A binder for this site on a DUF1488 domain-containing protein from an unclassified Nitratireductor had to meet a chemically mixed surface. Strands and loops placed aromatic and aliphatic side chains beside charged groups and backbone atoms capable of hydrogen bonding. The problem was to cover the nonpolar parts while leaving the polar ones with suitable partners, whether from the binder or from water.

Target sequence: MMVLDFPNKARSYDRNRRCVRFLGYDGLFEVSFFVQANALVSTENGINEGELLQVFDGARGTVYDAARKVYARGRQAAYLVTAKDF

Starting sequence of the 86-residue minibinder: SEEEEAAAAEAESDEGLSAEEKERNANIRALIRYFARVGDRLAERSKNKREILRLAREYRRKAPRLNSEELDRAPREFKREIMALL

Modelled complex:
């Protein structure tokens, strides 16, 4: 049994998806995650990419917990974390 | 005990560091814990226990010396090497 880990702290903003992209690991397997910008901040207007990434960085524990919930729902190619998953 | 040891190391090494340096150190610590956990789990299930544990220790030891790009690639490189031992 392997626990979902987040050893790689890399993240980036995907402007087209309006999500922050990040990575998790199920043992040796890399897992792609996206968290919606509107799940991190109540208003996207007036916030730049750098500020959004700072919000993500401050919320990593909460985001990773939400990612674990989403991951538990079943196998997907990539996982989307929305506000309701928090 | 591992968590206590890691917490003490964090307190000791992070004083006076910039936000960027703190993030790098947190990334390195997360990687070290990941390699230890995965190494222990795989060694329990494999004939090559000693070699698997040695590889995990090598990755834990080298992680503090890696640059940002190397840190991002380390889990994939670890997977590549350890698969040959399974």
């Amino acid at each position: 049994m392997m626990v979902l880990d987040f050893p790689n702290k890399a993240r980036s903003y995907d402007r087209n998806r309006r999500c922050v992209r990040f990575l998790g690991y199920d043992g040796l397997f890399e897992v792609s995650f996206f968290v919606q910008a509107n799940a991190l901040v109540s208003t996207e207007n007036g916030i730049n990419e750098g500020e959004l990434l700072q919000v993500f960085d401050g919320a990593r524990g909460t985001v990773y917990d939400a990612a674990r919930k989403v991951y538990a729902r079943g196998r997907q190619a990539a996982y989307l974390v929305t506000a309701k998953d928090f | 005990s591992e968590e206590e040891e890691a917490a003490a190391a964090e307190a000791e090494s992070d004083e006076g560091l910039s936000a960027e340096e703190k993030e790098r150190n947190a990334n390195i610590r997360a990687l070290i814990r990941y390699f230890a956990r995965v190494g222990d789990r795989l060694a329990e299930r494999s004939k090559n226990k000693r070699e698997i544990l040695r590889l995990a220790r090598e990755y834990r030891r080298k992680a503090p010396r890696l640059n940002s790009e190397e840190l991002d690639r380390a889990p994939r490189e670890f997977k590549r090497e350890i698969m040959a031992l399974l």

All structures and outcomes described here came from computation, and no affinity was measured.

The starting binder approached the site with helices 2 and 4. Helix 2 lay across target D5, P7, K9, Y25, G27 and L28, while helix 4 also met Y25 and L28. Each step tested a substitution in the baseline, the best design up to that point, and only an improvement was carried forward.

## Step 1: A36->V

Binder A36, in helix 2, had no persistent contact with the target. With A36->V under evaluation, the resulting design was predicted to bind more tightly than the baseline, and it became the new baseline.

The valine did not engage the target either. Elsewhere, binder D72 came to rest against target N8, while binder E23 lost its salt bridge to target R60 and binder L31 left target P7. The larger side chain may have adjusted the binder's own packing, but the contacts did not explain the gain.

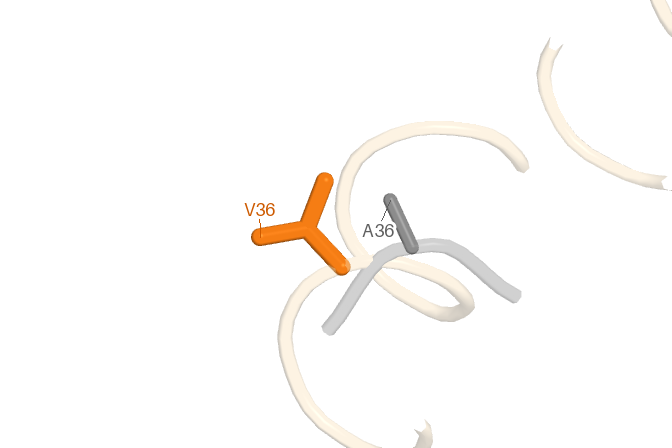
A36->V, with the old side chain gray and the new one orange; target residues, blue in these close-ups, are too distant to appear here. Throughout, dashed lines are the polar contacts of just the one model drawn; only those that persist from model to model count as bonds in the text.

## Step 2: R33->Y

R33->Y replaced a charged residue of helix 2 that made no regular contact with the target. Once it was introduced, the computed verdict for binding was impairment, and the arginine stayed.

The tyrosine also lay clear of the target. Lost positive charge or altered helix stability might have mattered, although no direct interaction accounted for the result.

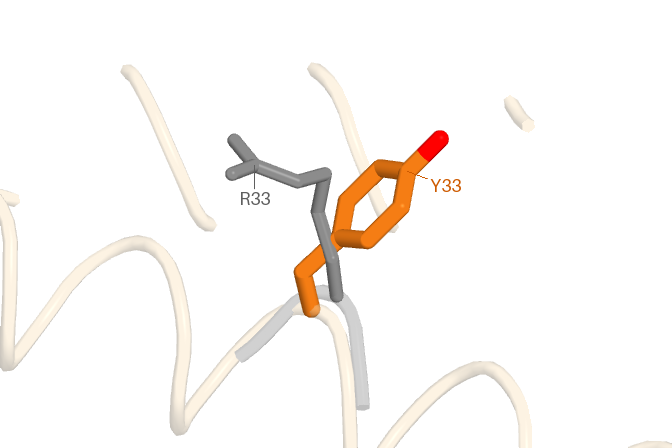
R33->Y, with no target residue near enough to be drawn.

## Step 3: L42->W

Binder L42, in helix 2, rested against target L28 before the substitution L42->W. The variant's predicted affinity was far lower than that of the baseline.

No reliable binding arrangement emerged. Leucine against leucine is a compact hydrophobic pairing, and the broad, rigid indole of tryptophan probably could not fit the same space.

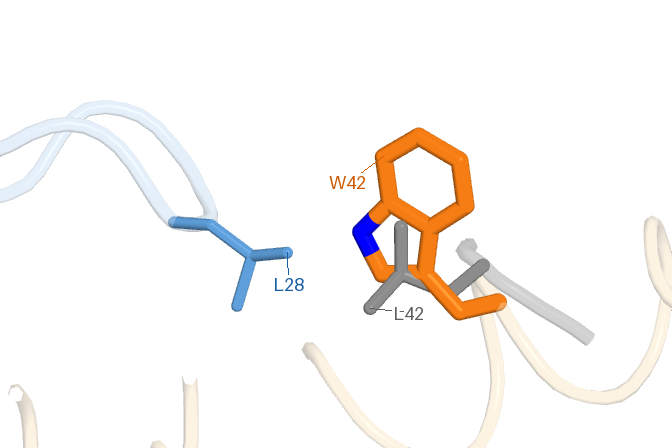
L42->W beside target L28.

## Step 4: N27->P

In helix 2, binder N27 lay against target K9. Carrying N27->P, the binder formed a modelled interaction that roughly matched that of the baseline, so the proline was not adopted.

The binder shifted on the target, and P27 only grazed target N8. Binder L31 and F35 gained contact with target Y25, and binder Y34 settled against target G27. Binder R37 lost its salt bridge to target D5, binder D72 lost its backbone hydrogen bond to target N8, and binder E23 moved away from the like charge of target D57. These gains and losses plausibly cancelled.

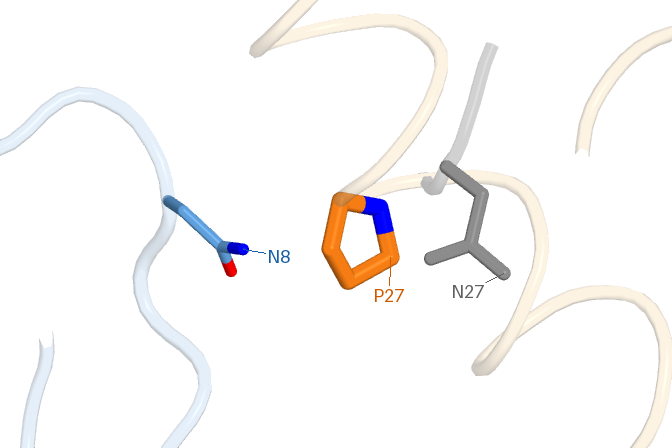
N27->P near target N8, with the old binder laid onto the new pose.

## Step 5: N27->V

N27->V changed the same asparagine, the neighbor of target K9, to a branched hydrocarbon. When it was applied, binding was expected to weaken greatly, and the baseline stood.

V27 still touched target K9, and binder L31 regained target P7, so the contacts offered no clear cause. Valine may have suited the lysine's surroundings less well than a polar amide, without bringing the compensating shift seen with proline.

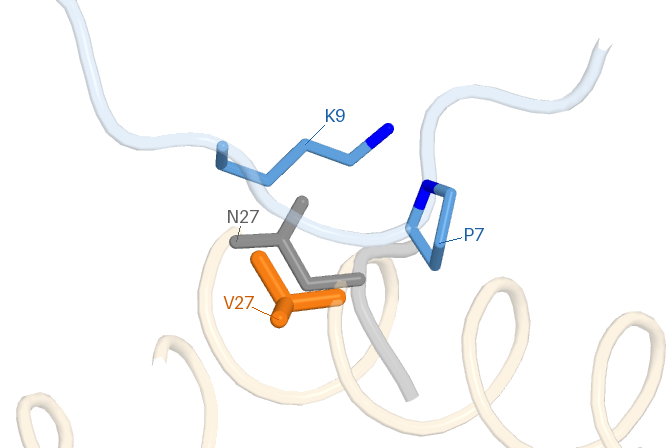
N27->V with target P7 and K9.

## Step 6: R37->V

Binder R37, in helix 2, lay along target V3 and D5 and formed a salt bridge with the aspartate. Computed affinity after R37->V stood far below that of the baseline.

The short valine made no lasting target contact. Arginine supplies both reach and positive charge, and their removal probably left this part of the interface unsupported. Step 4 had suggested, however, that the salt bridge could be spared when other contacts took over.

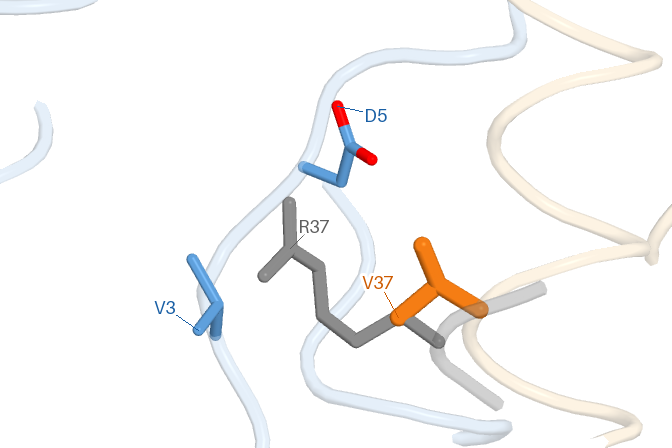
R37->V with target V3 and D5.

## Step 7: Y34->Q

Binder Y34, in helix 2, covered target D5, P7 and Y25 and hydrogen bonded to the backbone of target G27. Evaluation of Y34->Q gave a design predicted to be a much looser binder than the baseline.

The variant could not be placed on the target with confidence. Glutamine can form hydrogen bonds, but it lacks a flat ring to lay against proline and tyrosine, and that surface was probably part of what located the helix.

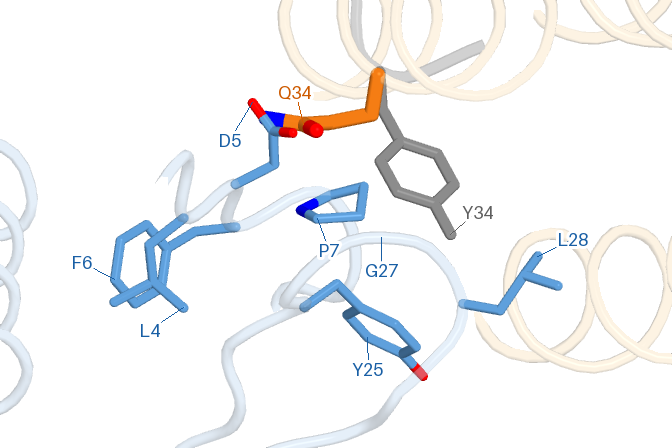
Y34->Q, with the variant laid onto the earlier design's pose, among target L4, D5, F6, P7, Y25, G27 and L28.

## Step 8: R37->W

R37->W put a large aromatic residue in place of the arginine that touched target V3 and paired with target D5. The predicted verdict for binding was severe impairment, and R37 was kept.

No dependable complex was obtained. Since small valine and large tryptophan both fared badly, side-chain volume alone seemed insufficient. The feature both lacked was a flexible, positive group suited to the nearby aspartate.

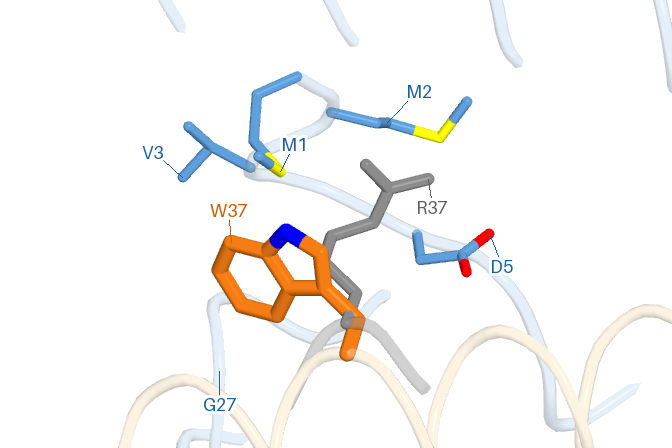
R37->W with target M1, M2, V3, D5 and G27.

## Step 9: N27->K

N27->K lengthened the binder side chain next to target K9 and gave it a charge. The variant's affinity, as modelled, was much lower than the baseline's.

Its position on the target was left unresolved. Repulsion between the lysines was a reasonable explanation, but it could not cover the earlier result with neutral valine. Position 27 appeared sensitive to shape as well as charge.

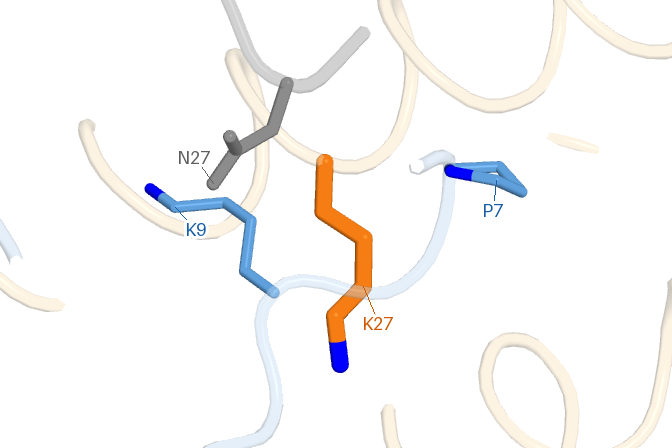
N27->K with target P7 and K9.

## Step 10: Y34->F

Y34->F removed only the hydroxyl from the binder tyrosine that lay over target D5, P7 and Y25 and bonded to the G27 backbone. Carrying it, the binder formed an interaction predicted to be far weaker than that of the baseline.

The ring kept its neighbors, but the hydrogen bond disappeared. Binder L31 regained target P7, binder M83 met target L28, and binder K79 bonded to the L28 backbone, while binder D72 and F78 left target N8 and L28, respectively. Together with the glutamine result, this suggested that position 34 needed a ring and a hydroxyl at once.

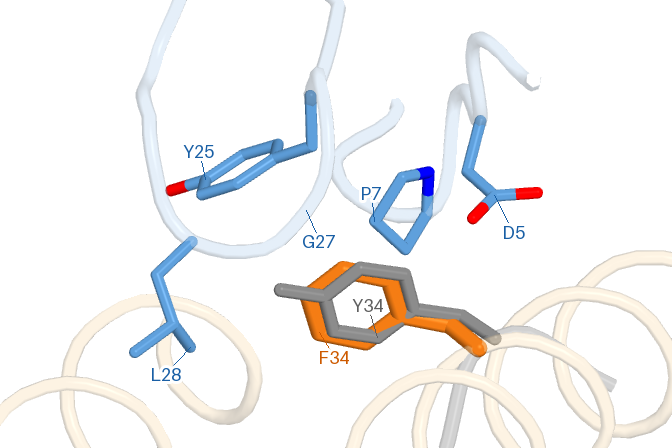
Y34->F with target D5, P7, Y25, G27 and L28.

## Step 11: F78->L

Binder F78, in helix 4, pressed against target L28. When F78->L was applied, binding was predicted to strengthen greatly, and this design, which retained V36, became the baseline.

L78 itself had no stable target contact, but the binder shifted. Binder L31 and F35 now met target Y25, and binder Y34 closed onto target G27. Binder E23 withdrew from the like-charged target D57, the salt bridge from binder R37 to target D5 was lost, and binder L42 left target L28. The smaller residue probably allowed helix 2 to seat better around target Y25. A similar rearrangement in step 4 had brought no net gain, perhaps because proline carried a cost of its own.

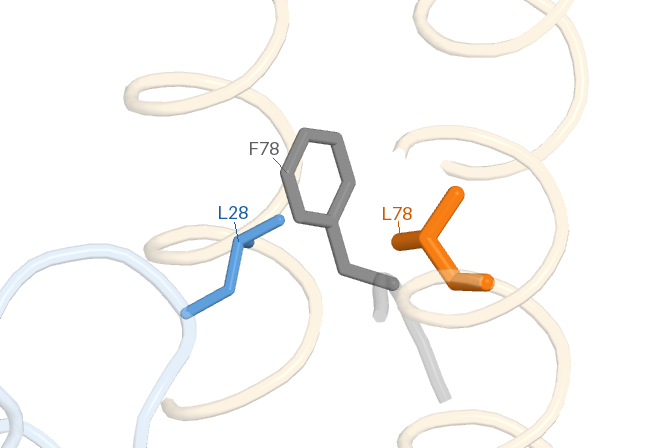
F78->L beside target L28.

## Step 12: A30->L

Binder A30, in helix 2, made only glancing contact with target P7. Predicted affinity after A30->L stood below that of the baseline, and the alanine remained.

The leucine brushed target P7 and K9 without fitting closely against either. It seemed to add bulk at a partly polar edge while burying little useful surface.

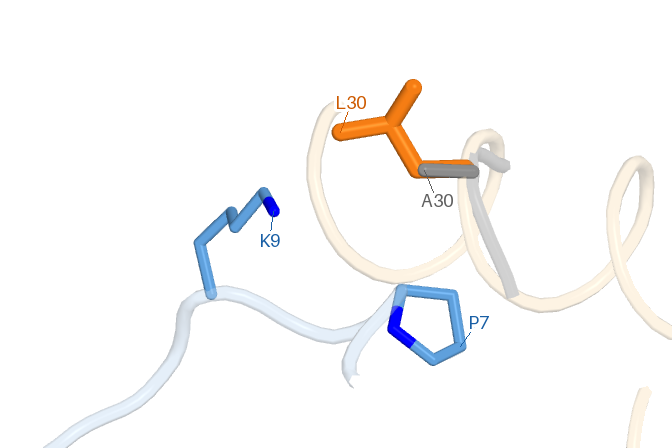
A30->L with target P7 and K9.

## Step 13: L42->I

In the current baseline, binder L42 rested against target M2. The design obtained with L42->I was computed to bind about as tightly as the baseline, which was left unchanged.

The isoleucine only skimmed target L28. Compared with tryptophan in step 3, this suggested that the position tolerated a change of branching better than added bulk, although the two were tested in different baselines.

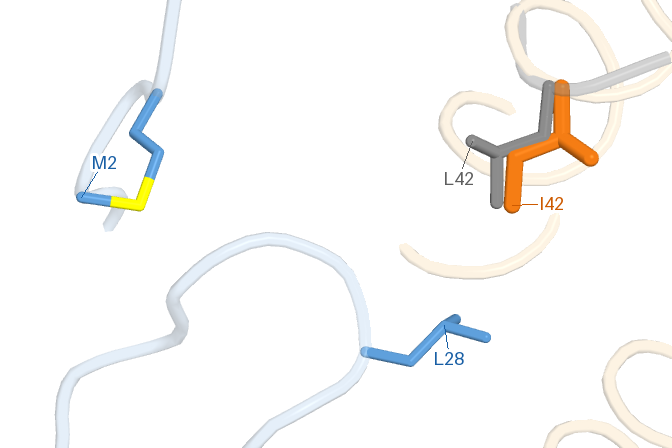
L42->I with target M2 and L28.

## Step 14: I82->F

Binder I82, in helix 4, was among the residues surrounding target L28. On introduction of I82->F, the modelled verdict for binding was essentially no change, and isoleucine was retained.

F82 kept the contact with target L28, while binder K79 lost its hydrogen bond to that residue's backbone. Either hydrophobic side chain could apparently cover the leucine, and any benefit of the ring may have been offset by the lost bond.

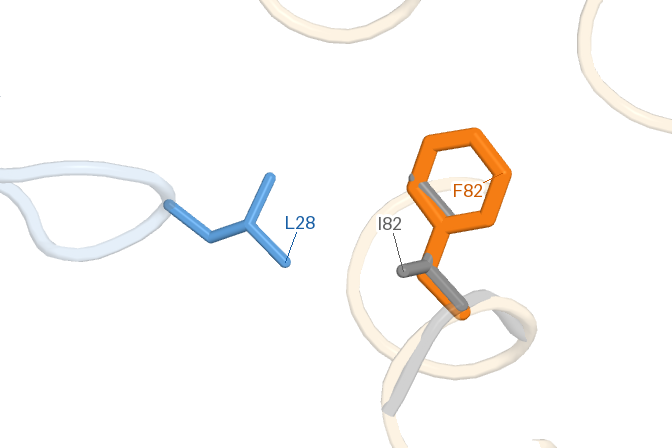
I82->F beside target L28.

## Step 15: F35->A

F35->A removed a helix 2 ring that lay against target Y25 and L28. The variant's expected affinity was about the same as the baseline's, and it was not carried forward.

A35 scarcely reached target L28, and binder K79 again lost its bond to the L28 backbone. The contacts did not explain this tolerance, but it suggested that F35 was not by itself responsible for the gain in step 11.

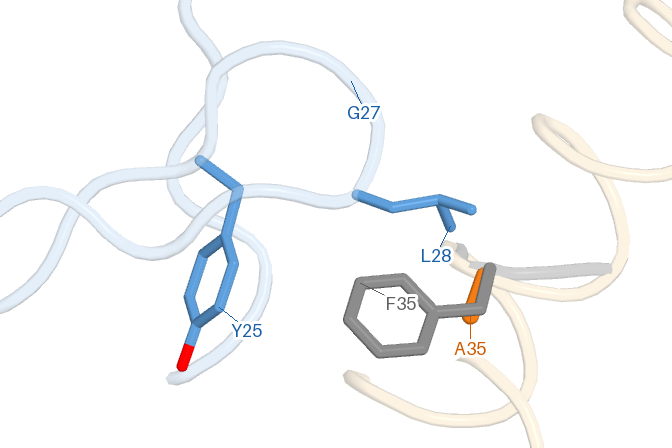
F35->A with target Y25, G27 and L28.

## Step 16: R41->T

Binder R41, in helix 2, lightly touched target M2. Carrying R41->T, the binder formed a predicted interaction comparable to that of the baseline, so R41 stayed.

The threonine made similarly faint contact with target M1. Neither length nor charge seemed important at this margin of the site.

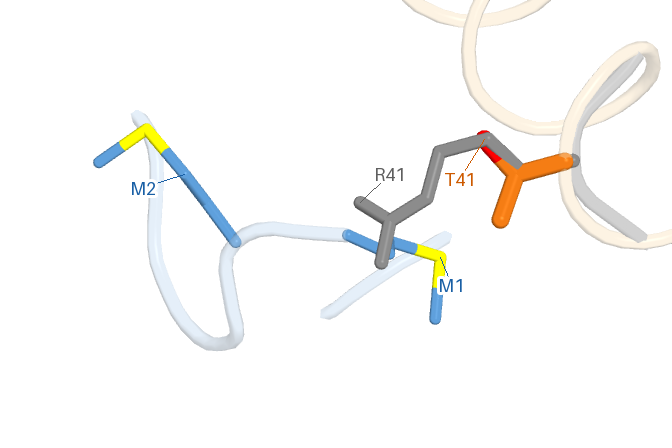
R41->T with target M1 and M2.

## Step 17: F35->Y

F35->Y added a hydroxyl to the binder ring adjoining target Y25 and L28. When it was applied, binding was expected to persist largely unchanged, and the baseline was kept.

Y35 preserved those contacts and hydrogen bonded to the backbone of target L28, and binder L42 returned to that leucine. A new hydrogen bond must repay the cost of displacing water, which may be why this one added little. With alanine also tolerated, position 35 appeared permissive.

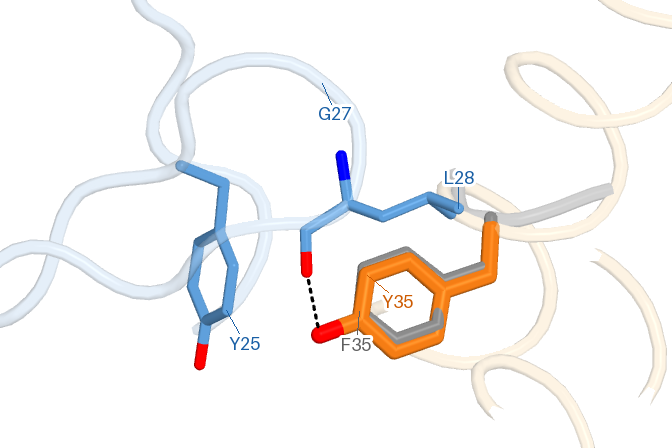
F35->Y with target Y25, G27 and L28.

## Step 18: A26->R

Binder A26, in helix 2, had no sustained contact with the target. Computed affinity after A26->R stood about level with that of the baseline, and the substitution was not kept.

The arginine found no partner on the target either. It probably extended into solvent, where a charge is readily accommodated.

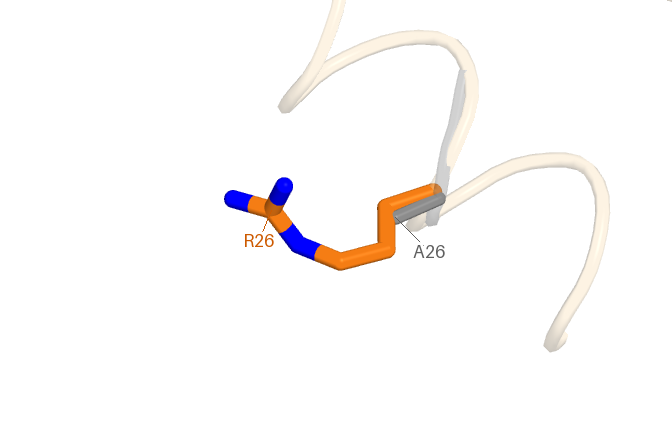
A26->R, with no target residue close enough to be shown.

## Step 19: V38->P

Binder V38, in helix 2, fitted against target G27 and L28. With V38->P under evaluation, the resulting design was predicted to bind far more loosely than the baseline, and valine remained.

The binder took up a different pose, in which P38 had no consistent target contact. Proline lacks the backbone NH needed for helical hydrogen bonding, and it probably distorted the helix just one turn from Y34.

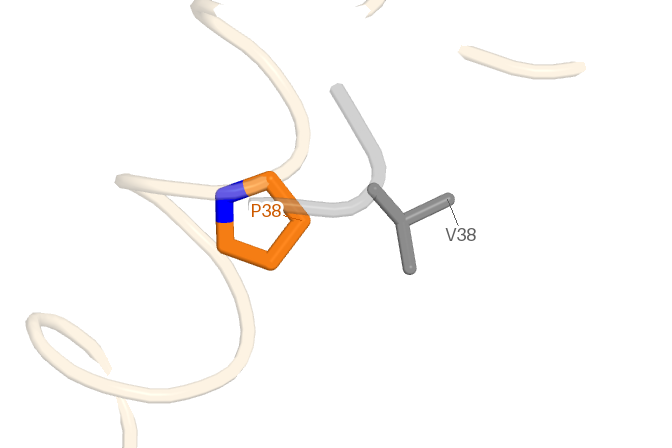
V38->P, with the old binder laid onto the new pose and no target residue near enough to be drawn.

## The resulting design

The best design was that of step 11, carrying A36->V and F78->L. It was predicted to bind far better than the starting design, with a confidently modelled interface, although neither new side chain kept contact with the target.

Final sequence: SEEEEAAAAEAESDEGLSAEEKERNANIRALIRYFVRVGDRLAERSKNKREILRLAREYRRKAPRLNSEELDRAPRELKREIMALL

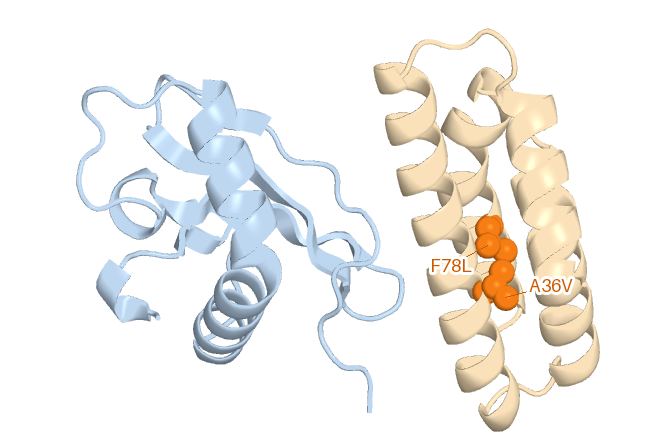
The whole final complex, with the target pale blue, the binder pale orange and the side chains that differ from the start shown as orange spheres.

## What the target wanted from a binder

The predictions favored tyrosine at binder position 34, its ring covering target D5, P7, Y25 and G27 and its hydroxyl available to the backbone, where the final model showed hydrogen bonds to Y25 and G27. They also favored a hydrophobic surround for target L28, supplied by binder V38, I82, M83 and the aliphatic part of K79. K79 bonded to the L28 backbone as well, and both it and M83 reached target F29. Binder L31 lay against target Y25, and leucine was preferred to phenylalanine at position 78, apparently for the seating it allowed.

Toward the edges, the predictions favored asparagine at binder position 27 beside target K9, with proline tolerated, along with alanine at 30 and a medium-sized aliphatic residue at 42. Valine was preferred to alanine at 36 and arginine to tyrosine at 33, for unclear reasons. Arginine was also preferred at 37, although that was tested only before its salt bridge was lost. Positions 26, 35, 41 and 82 accepted the alternatives tried. The changes most strongly disfavored were loss of the ring or hydroxyl at 34, valine or lysine at 27, valine or tryptophan at 37, proline at 38 and tryptophan at 42.